Mutating a nanobody against the Glr0227 protein

The target was the Glr0227 protein from the Terrabacteria group, possibly a single domain of it: MSAELNRKLALQTLERAFNQGDVSVFDEVMPARGVDHQEAPGTDMLSHLKEVVPMMRRAFPDLHFEVHHVLAEGDIVAFHSTMTGTHLGVYDIGPFRNLPPTGRRIKMRHMHFLRWQDGKNTDLWHLMDTASLMRQLTAPESAAPPVNS

The starting nanobody, numbered sequentially rather than by an antibody scheme, was: EVQLVESGGGLVQPGGSLRLSCAASGRTSGIAFMAWYRQAPGKGRELVAGINNDGRTNYADSVKGRFTISRDNAKNTLYLQMNSLRPEDTAVYYCAAYELVRDSASTPRFTVFEYWGQGTLVTVSS

Predicted structure:
């Protein structure tokens, strides 16, 4: 598969799954034994993503990823994005599961590396700025209530 | 637009109870989340309790077991039952509502609009 086709598939998958909530795209593009390198060894990447994306969208119903930069070379696609949303549900991950919804609008940077082989996303490496997210959700808010927004 | 009007605040002795109400009017069908916030003098605004459209509730640790949030969808009214009140509960209490709006039929993107009431004062004085 060409690097340009890999780039296109990666961006289309991000849009359909995260921005549109269509997790069935993962069935189309993921192999039976894909690896999410940020999860415990043996984690079923397909099943995991199909659980995580709806959880994220319950926590942030207006969740949106904006891609800023995307590069593709060989079988690797890398992209830099910002996830935005309003904290209206429990973000059920790590220390965030103990935070009730705050109503705060958040921005969280994401960095992704993906391997694509024969039209399939075989590997996922990703980091997200969870330290910034925690600060955004817990920092004191001193302003008077906003007039409708 | 959504308008929110709080009521039920007042002066109460420690250990007492109050029930706050927040009447929502206008375009209420799209409200996905409602909450009570409070702001004590010289402090930041903090979440007290929230409730989703499906009835799931969330509470700040400081009020768990003492406060109960509820919503009457037929009347579009949010309630906060406050029991075992303490001096540190003294604050202006604000009702907030969050409307989830689809940006267009051609994209499954959403925007959240937030609305606030004017606030109602609760004073817990020994």
């Amino acid at each position: 598969m060409s690097a340009e086709l890999n780039r296109k598939l990666a961006l289309q998958t991000l849009e359909r799954a995260f921005n549109q909530g269509d997790v069935s795209v993962f069935d189309e593009v993921m192999p039976a034994r894909g690896v999410d390198h940020q999860e415990a060894p043996g984690t079923d990447m397909l099943s995991h993503l199909k659980e995580v994306v709806p959880m994220m969208r319950r926590a942030f119903p207006d969740l949106h990823f904006e891609v800023h930069h995307v590069l593709a070379e060989g079988d690797i696609v890398a992209f830099h994005s910002t996830m935005t949303g309003t904290h209206l549900g429990v973000y059920d991950i790590g220390p965030f599961r103990n935070l009730p919804p705050t109503g705060r609008r958040i921005k969280m940077r994401h960095m992704h590396f993906l391997r694509w082989q024969d039209g399939k996303n075989t590997d996922l490496w990703h980091l997200m700025d969870t330290a910034s997210l925690m600060r955004q959700l817990t920092a004191p808010e001193s302003a008077a209530p906003p007039v409708n927004s | 637009e959504v308008q929110l009007v709080e009521s039920g605040g007042g002066l109460v002795q420690p250990g007492g109870s109050l029930r706050l109400s927040c009447a929502a009017s206008g375009r209420t069908s799209g409200i996905a989340f409602m909450a009570w916030y409070r702001q004590a003098p010289g402090k930041g605004r903090e979440l007290v309790a929230g409730i989703n459209n499906d009835g799931r509730t969330n509470y700040a640790d400081s009020v768990k077991g003492r406060f109960t949030i509820s919503r009457d969808n037929a009347k579009n009214t949010l309630y906060l039952q406050m029991n075992s009140l303490r001096p540190e509960d003294t604050a202006v209490y604000y009702c907030a509502a969050y409307e989830l709006v689809r940006d267009s039929a051609s994209t499954p993107r959403f925007t959240v609009f937030e609305y606030w009431g004017q606030g109602t004062l609760v004073t817990v004085s020994s």

All structures and binding outcomes described here were computed, not measured.

Round 1. A105P, in the binder's CDR3, left predicted affinity about where it was. Neither alanine nor proline made a lasting contact with the target. Proline restricts the backbone, and the loop apparently accepted that restriction without profiting from it. The starting sequence remained the working design.

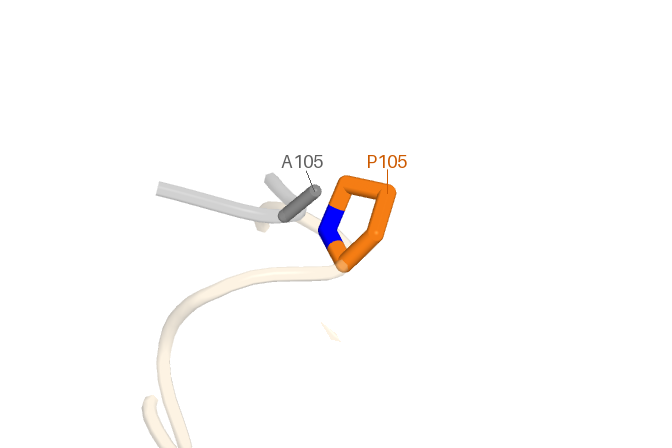
Close-up of A105P, with the old side chain gray and the new one orange; target residues, blue in these close-ups, are too distant here to be drawn. Only one of the repeated predictions is pictured each time, with dashes for its possible hydrogen bonds; some don't hold up in repeat predictions, and the text doesn't count them.

Round 2. F110Y, also in CDR3, came out level in the prediction and was not kept. The phenylalanine had only grazed target P61 and D62, whereas the tyrosine, with its added hydroxyl, rested against D62. Meanwhile, binder R109 lost its hydrogen bond to target H64. The two changes may have offset each other, or neither may have mattered much.

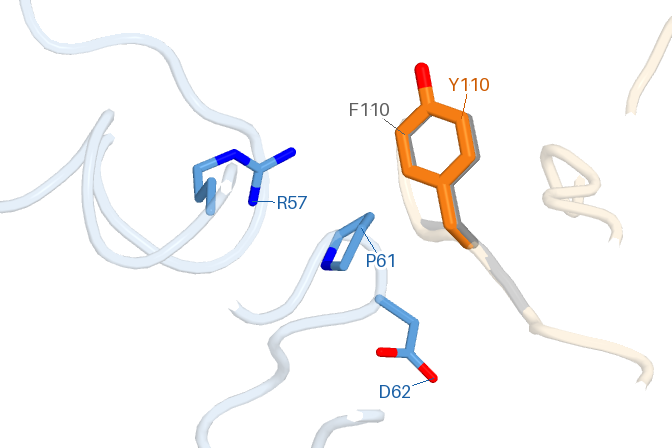
The F110Y mutation beside target R57, P61 and D62.

Round 3. With N58D in CDR2, predicted affinity fell sharply. The asparagine had lain against P100 and P101 in a target loop, and the aspartate variant could not be placed reliably on the target. The two side chains are nearly the same shape, so the likely trouble was chemical: aspartate gives up the amide's hydrogen-bond donor and brings a charge that prolines cannot compensate. N58 stayed.

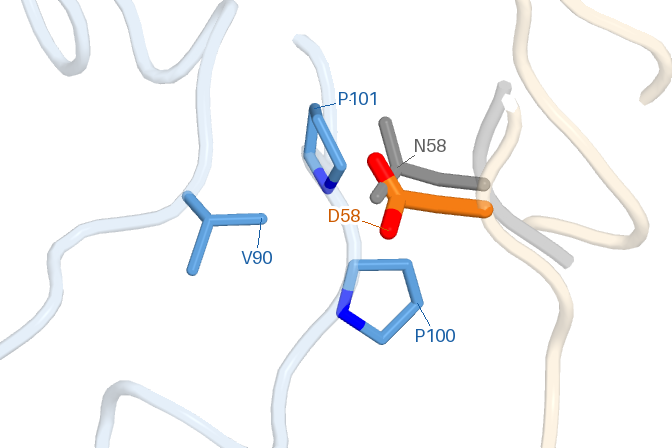
N58D, shown with target V90, P100 and P101.

Round 4. The CDR3 mutation E114M was inferior by the score and was dropped. The glutamate had no stable partner on the target, while the methionine leaned on target P145. A new nonpolar contact does not explain a loss. Perhaps the glutamate was useful for its charge or for the shape of the loop.

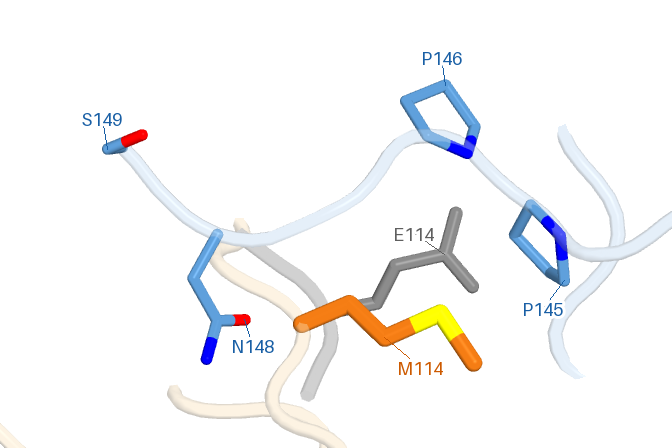
E114M and the nearby target residues P145, P146, N148 and S149.

Round 5. Y115A, at the end of CDR3, made no appreciable difference to predicted binding. The tyrosine had not engaged the target consistently, and the alanine merely brushed target N148. That a whole aromatic ring could go without penalty suggested that it contributed little to the interface. The working design kept its tyrosine.

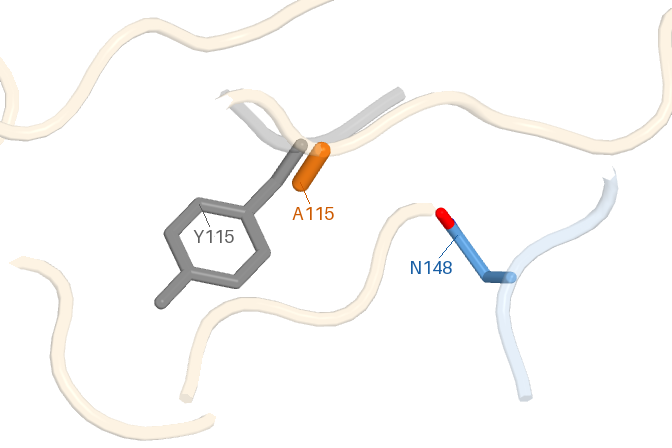
A close view of Y115A with target N148.

Round 6. F33Y, in CDR1, brought a large predicted loss and was discarded. The phenylalanine had sat against target L88 and P101, a nonpolar pair well suited to a plain aromatic ring. With tyrosine there was no dependable model of the complex. Since the only addition was a hydroxyl, the site probably lacked either the room for it or a partner to replace the water it would shed.

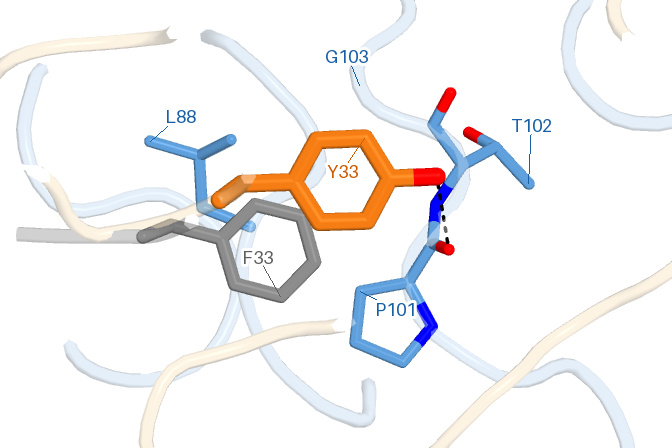
F33Y among target L88, P101, T102 and G103.

Round 7. Y98N, in CDR3, came out far behind in the prediction. The tyrosine had covered target L88 and G103, and without it the nanobody found no convincing binding position. Glycine leaves the backbone exposed for a flat ring to lie on, and leucine offers a greasy surface alongside. Asparagine was presumably too short and too polar to use either, and Y98 was retained.

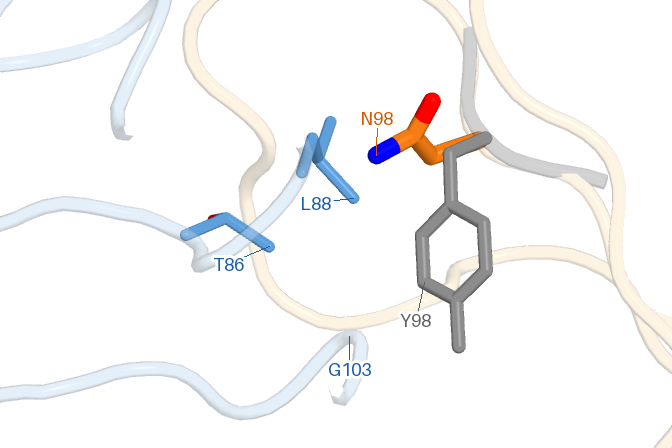
Y98N, with the variant laid onto the earlier design's pose, near target T86, L88 and G103.

Round 8. With R56Y in CDR2, predicted affinity rose sharply. The arginine had made no persistent contact, but the tyrosine settled against target V90 and P101. Its ring probably extended the nonpolar interface around P101 in a way that a flexible, charged side chain could not. The hydrogen bond from binder R109 to target H64 disappeared, as in round 2, which suggested that it was dispensable. The R56Y variant became the working design.

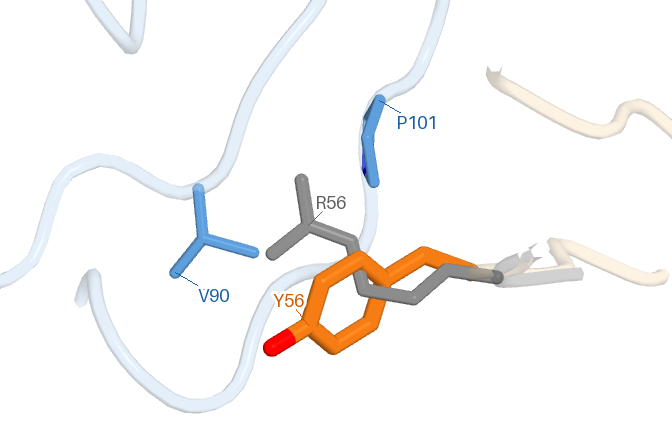
R56Y, with the old binder laid onto the new pose, beside target V90 and P101.

Round 9. F33I was far inferior by the score and was rejected. In the working design, this CDR1 phenylalanine touched target L88, P101, T102 and G103; the isoleucine variant gave no trustworthy arrangement of the two proteins. Isoleucine is hydrophobic too, but it is shorter and branches close to the backbone. Taken with F33Y, the result pointed to a site that needed a broad, flat ring with no polar tip.

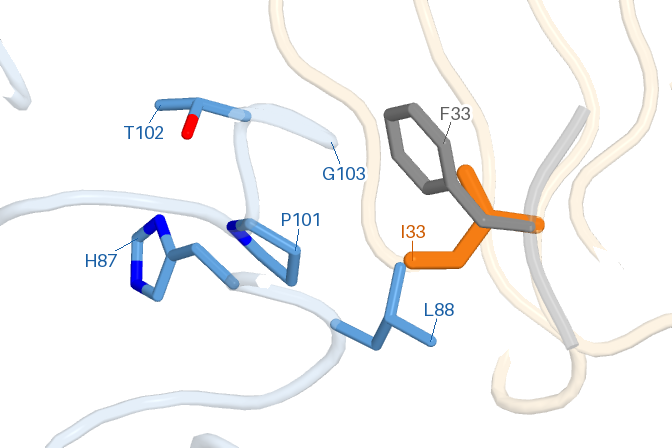
F33I, with the variant laid onto the earlier design's pose, among target H87, L88, P101, T102 and G103.

Round 10. E99V, in CDR3, brought a predicted gain. Neither glutamate nor valine held a steady contact with the target, so the contacts did not explain it. The position lies between binder Y98 and L100, which both met the target, and valine may have steadied that stretch or removed an unhelpful charge. E99V joined R56Y in the working design.

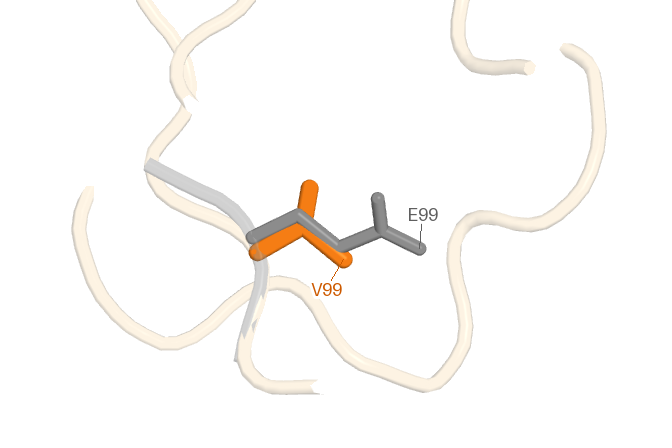
The E99V mutation, with no target residue near enough to be drawn.

Round 11. Predicted affinity fell with N58T in CDR2. By this stage the asparagine both lay against target P100 and made a hydrogen bond to the backbone of P101. Threonine preserved the P100 contact but lost the bond, plausibly because its hydroxyl could not reach as far. Aspartate had also lacked the amide, so both results were consistent with a need for that neutral donor. The asparagine was kept.

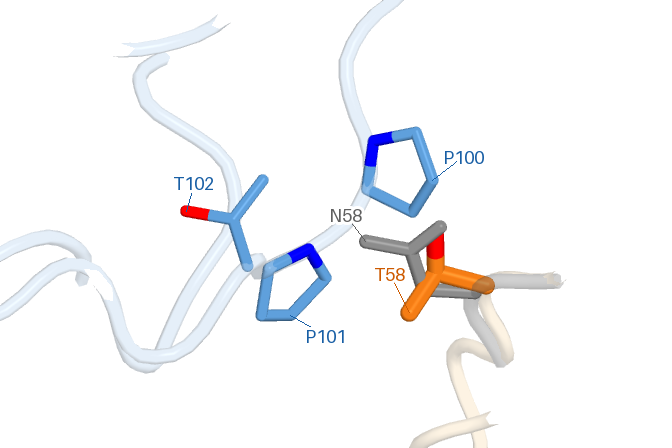
N58T alongside target P100, P101 and T102.

Round 12. A105P, now made in the design carrying R56Y+E99V, was again neutral in the prediction. As before, this CDR3 position formed no regular contact with the target as either alanine or proline. The mutations adopted in between had seemingly created no use for a stiffer backbone here, and A105 stayed.

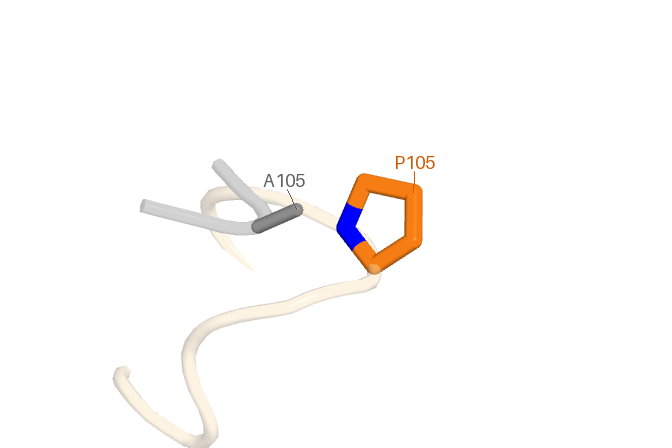
A105P, with no target residue lying close enough to appear.

Round 13. P108Q, in CDR3, was expected neither to help nor to hurt. The proline had rested on target Q20. The glutamine instead used its backbone to form hydrogen bonds with the backbone of Q20 and with target R57. Interface hydrogen bonds replace bonds to water, which may be why this exchange of packing for polar contacts yielded no net benefit. The mutation was not carried forward.

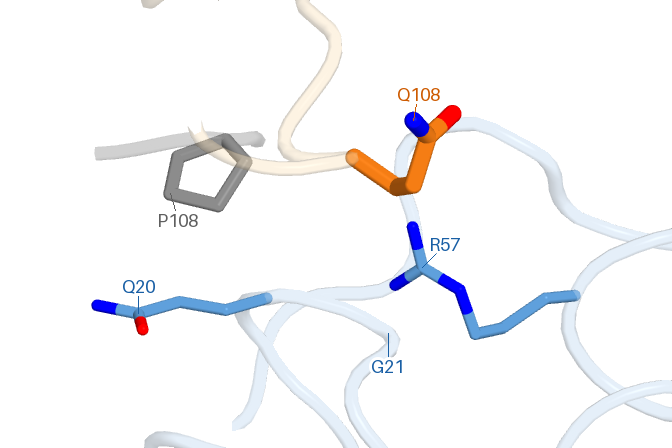
P108Q, with the old binder laid onto the new pose, near target Q20, G21 and R57.

Round 14. A large predicted loss followed V112K in CDR3. The valine had fitted against target D62, T86 and L88, and the lysine variant could not be positioned with any certainty. Although D62 might look like a salt-bridge partner, the site seemed to call for a compact nonpolar group. A long, charged side chain probably crowded T86 and L88 or was poorly solvated beside them. V112 remained.

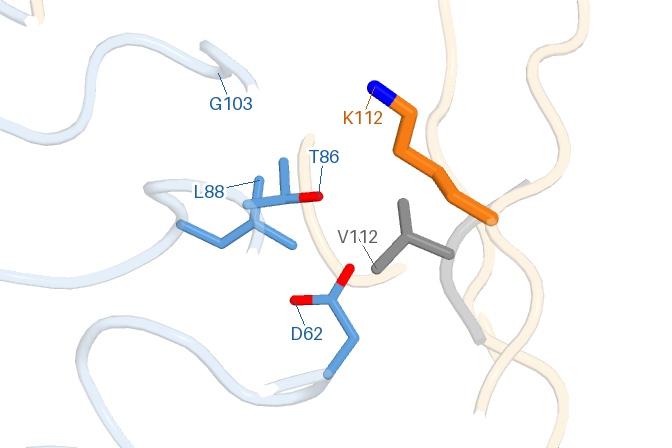
V112K with target D62, T86, L88 and G103.

Round 15. T57L, in CDR2, roughly tied with the working design by the score and was set aside. Threonine and leucine each made only glancing contact with target P100. Although its binder neighbors Y56 and N58 both engaged the target, this side chain probably pointed mostly away, where extra nonpolar bulk had little to meet.

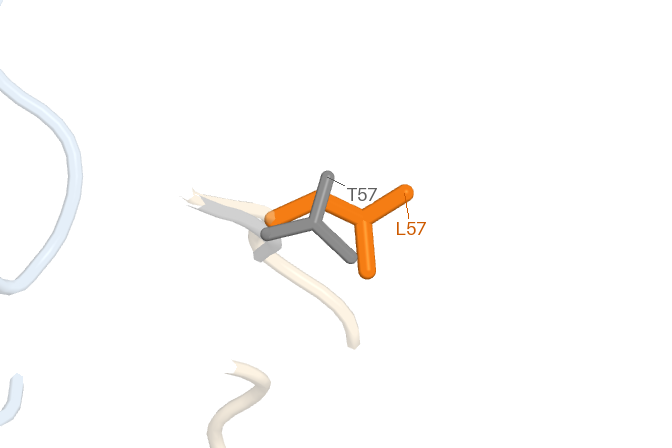
Close-up of T57L, with no target residue within drawing distance.

Round 16. R109E, in CDR3, was expected to hurt binding badly. In the working design the arginine formed a salt bridge with E15, on a target helix. The mutation removed that pairing and put a negative charge close to the same carboxylate. Turning attraction into repulsion was the likely cause, though a charge reversal could not show how much the salt bridge alone was worth. R109 was retained.

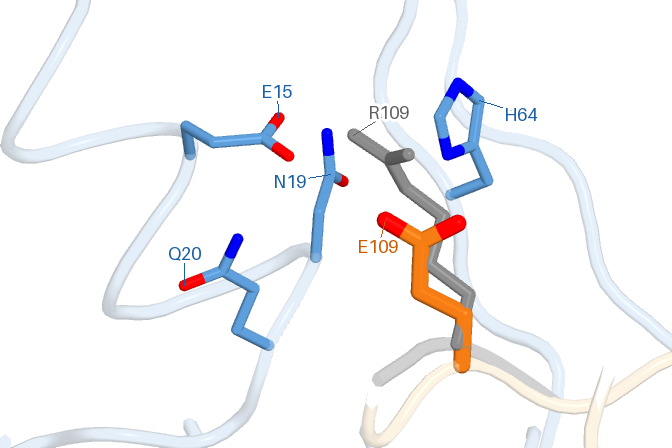
R109E near target E15, N19, Q20 and H64.

Round 17. Predicted affinity held about steady with T57V in CDR2. Valine, which resembles threonine with a methyl in place of the hydroxyl, skimmed target P100 just as lightly. Together with T57L, this suggested that neither the hydroxyl nor a modest change in size mattered here. The working design was unchanged.

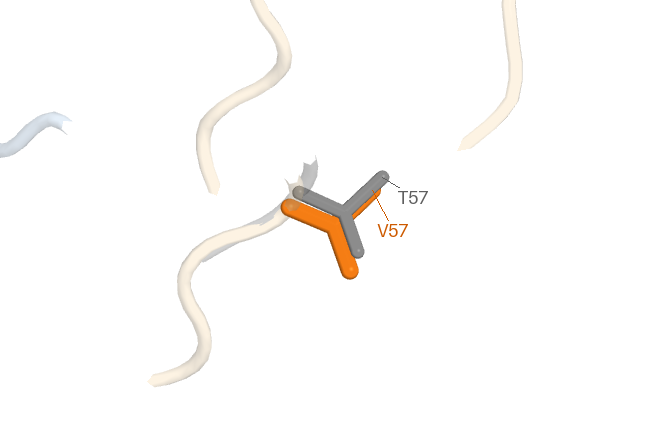
The T57V mutation, with no target residue close enough to be shown.

The best design overall carried R56Y+E99V and came out far ahead of the start in the prediction, with a confidently modelled interface: EVQLVESGGGLVQPGGSLRLSCAASGRTSGIAFMAWYRQAPGKGRELVAGINNDGYTNYADSVKGRFTISRDNAKNTLYLQMNSLRPEDTAVYYCAAYVLVRDSASTPRFTVFEYWGQGTLVTVSS

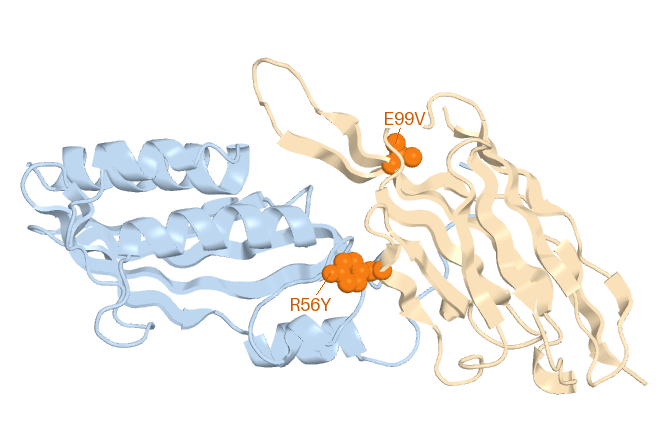
The whole final complex, with the target pale blue, the binder pale orange and the side chains changed by R56Y+E99V as orange spheres.

The predictions favored a binder that covered the target's nonpolar loop surface at L88, V90 and P100 through G103 with aromatic rings. Binder position 33 did best as phenylalanine, against target L88 and P101 through G103. Tyrosine suited position 98, over target L88 and G103, and also position 56, where it reached target V90 and P101 and gave the largest predicted gain. Beside these rings, the predictions preferred asparagine at 58, to bond with the backbone of target P101, and a compact valine at 112, against target D62, T86 and L88.

Beyond that patch, they favored a positive arginine at binder position 109, facing target E15, and valine over glutamate at 99, for reasons the contacts did not reveal. Binder L100 and framework W116 met target P61 and V147, respectively, in the final model, but were never varied. Binder positions 57, 105, 108, 110 and 115 tolerated the mutations tried without a predicted benefit.

The changes to avoid, by these predictions, were a hydroxylated ring or a branched aliphatic side chain at binder position 33, a small polar residue at 98, aspartate or threonine at 58, lysine at 112, methionine at 114 and a negative charge facing target E15. New contacts alone were no guarantee of higher predicted affinity, as E114M and P108Q showed. The added contact that was favored placed an aromatic ring on nonpolar target surface right beside the patch the binder already covered.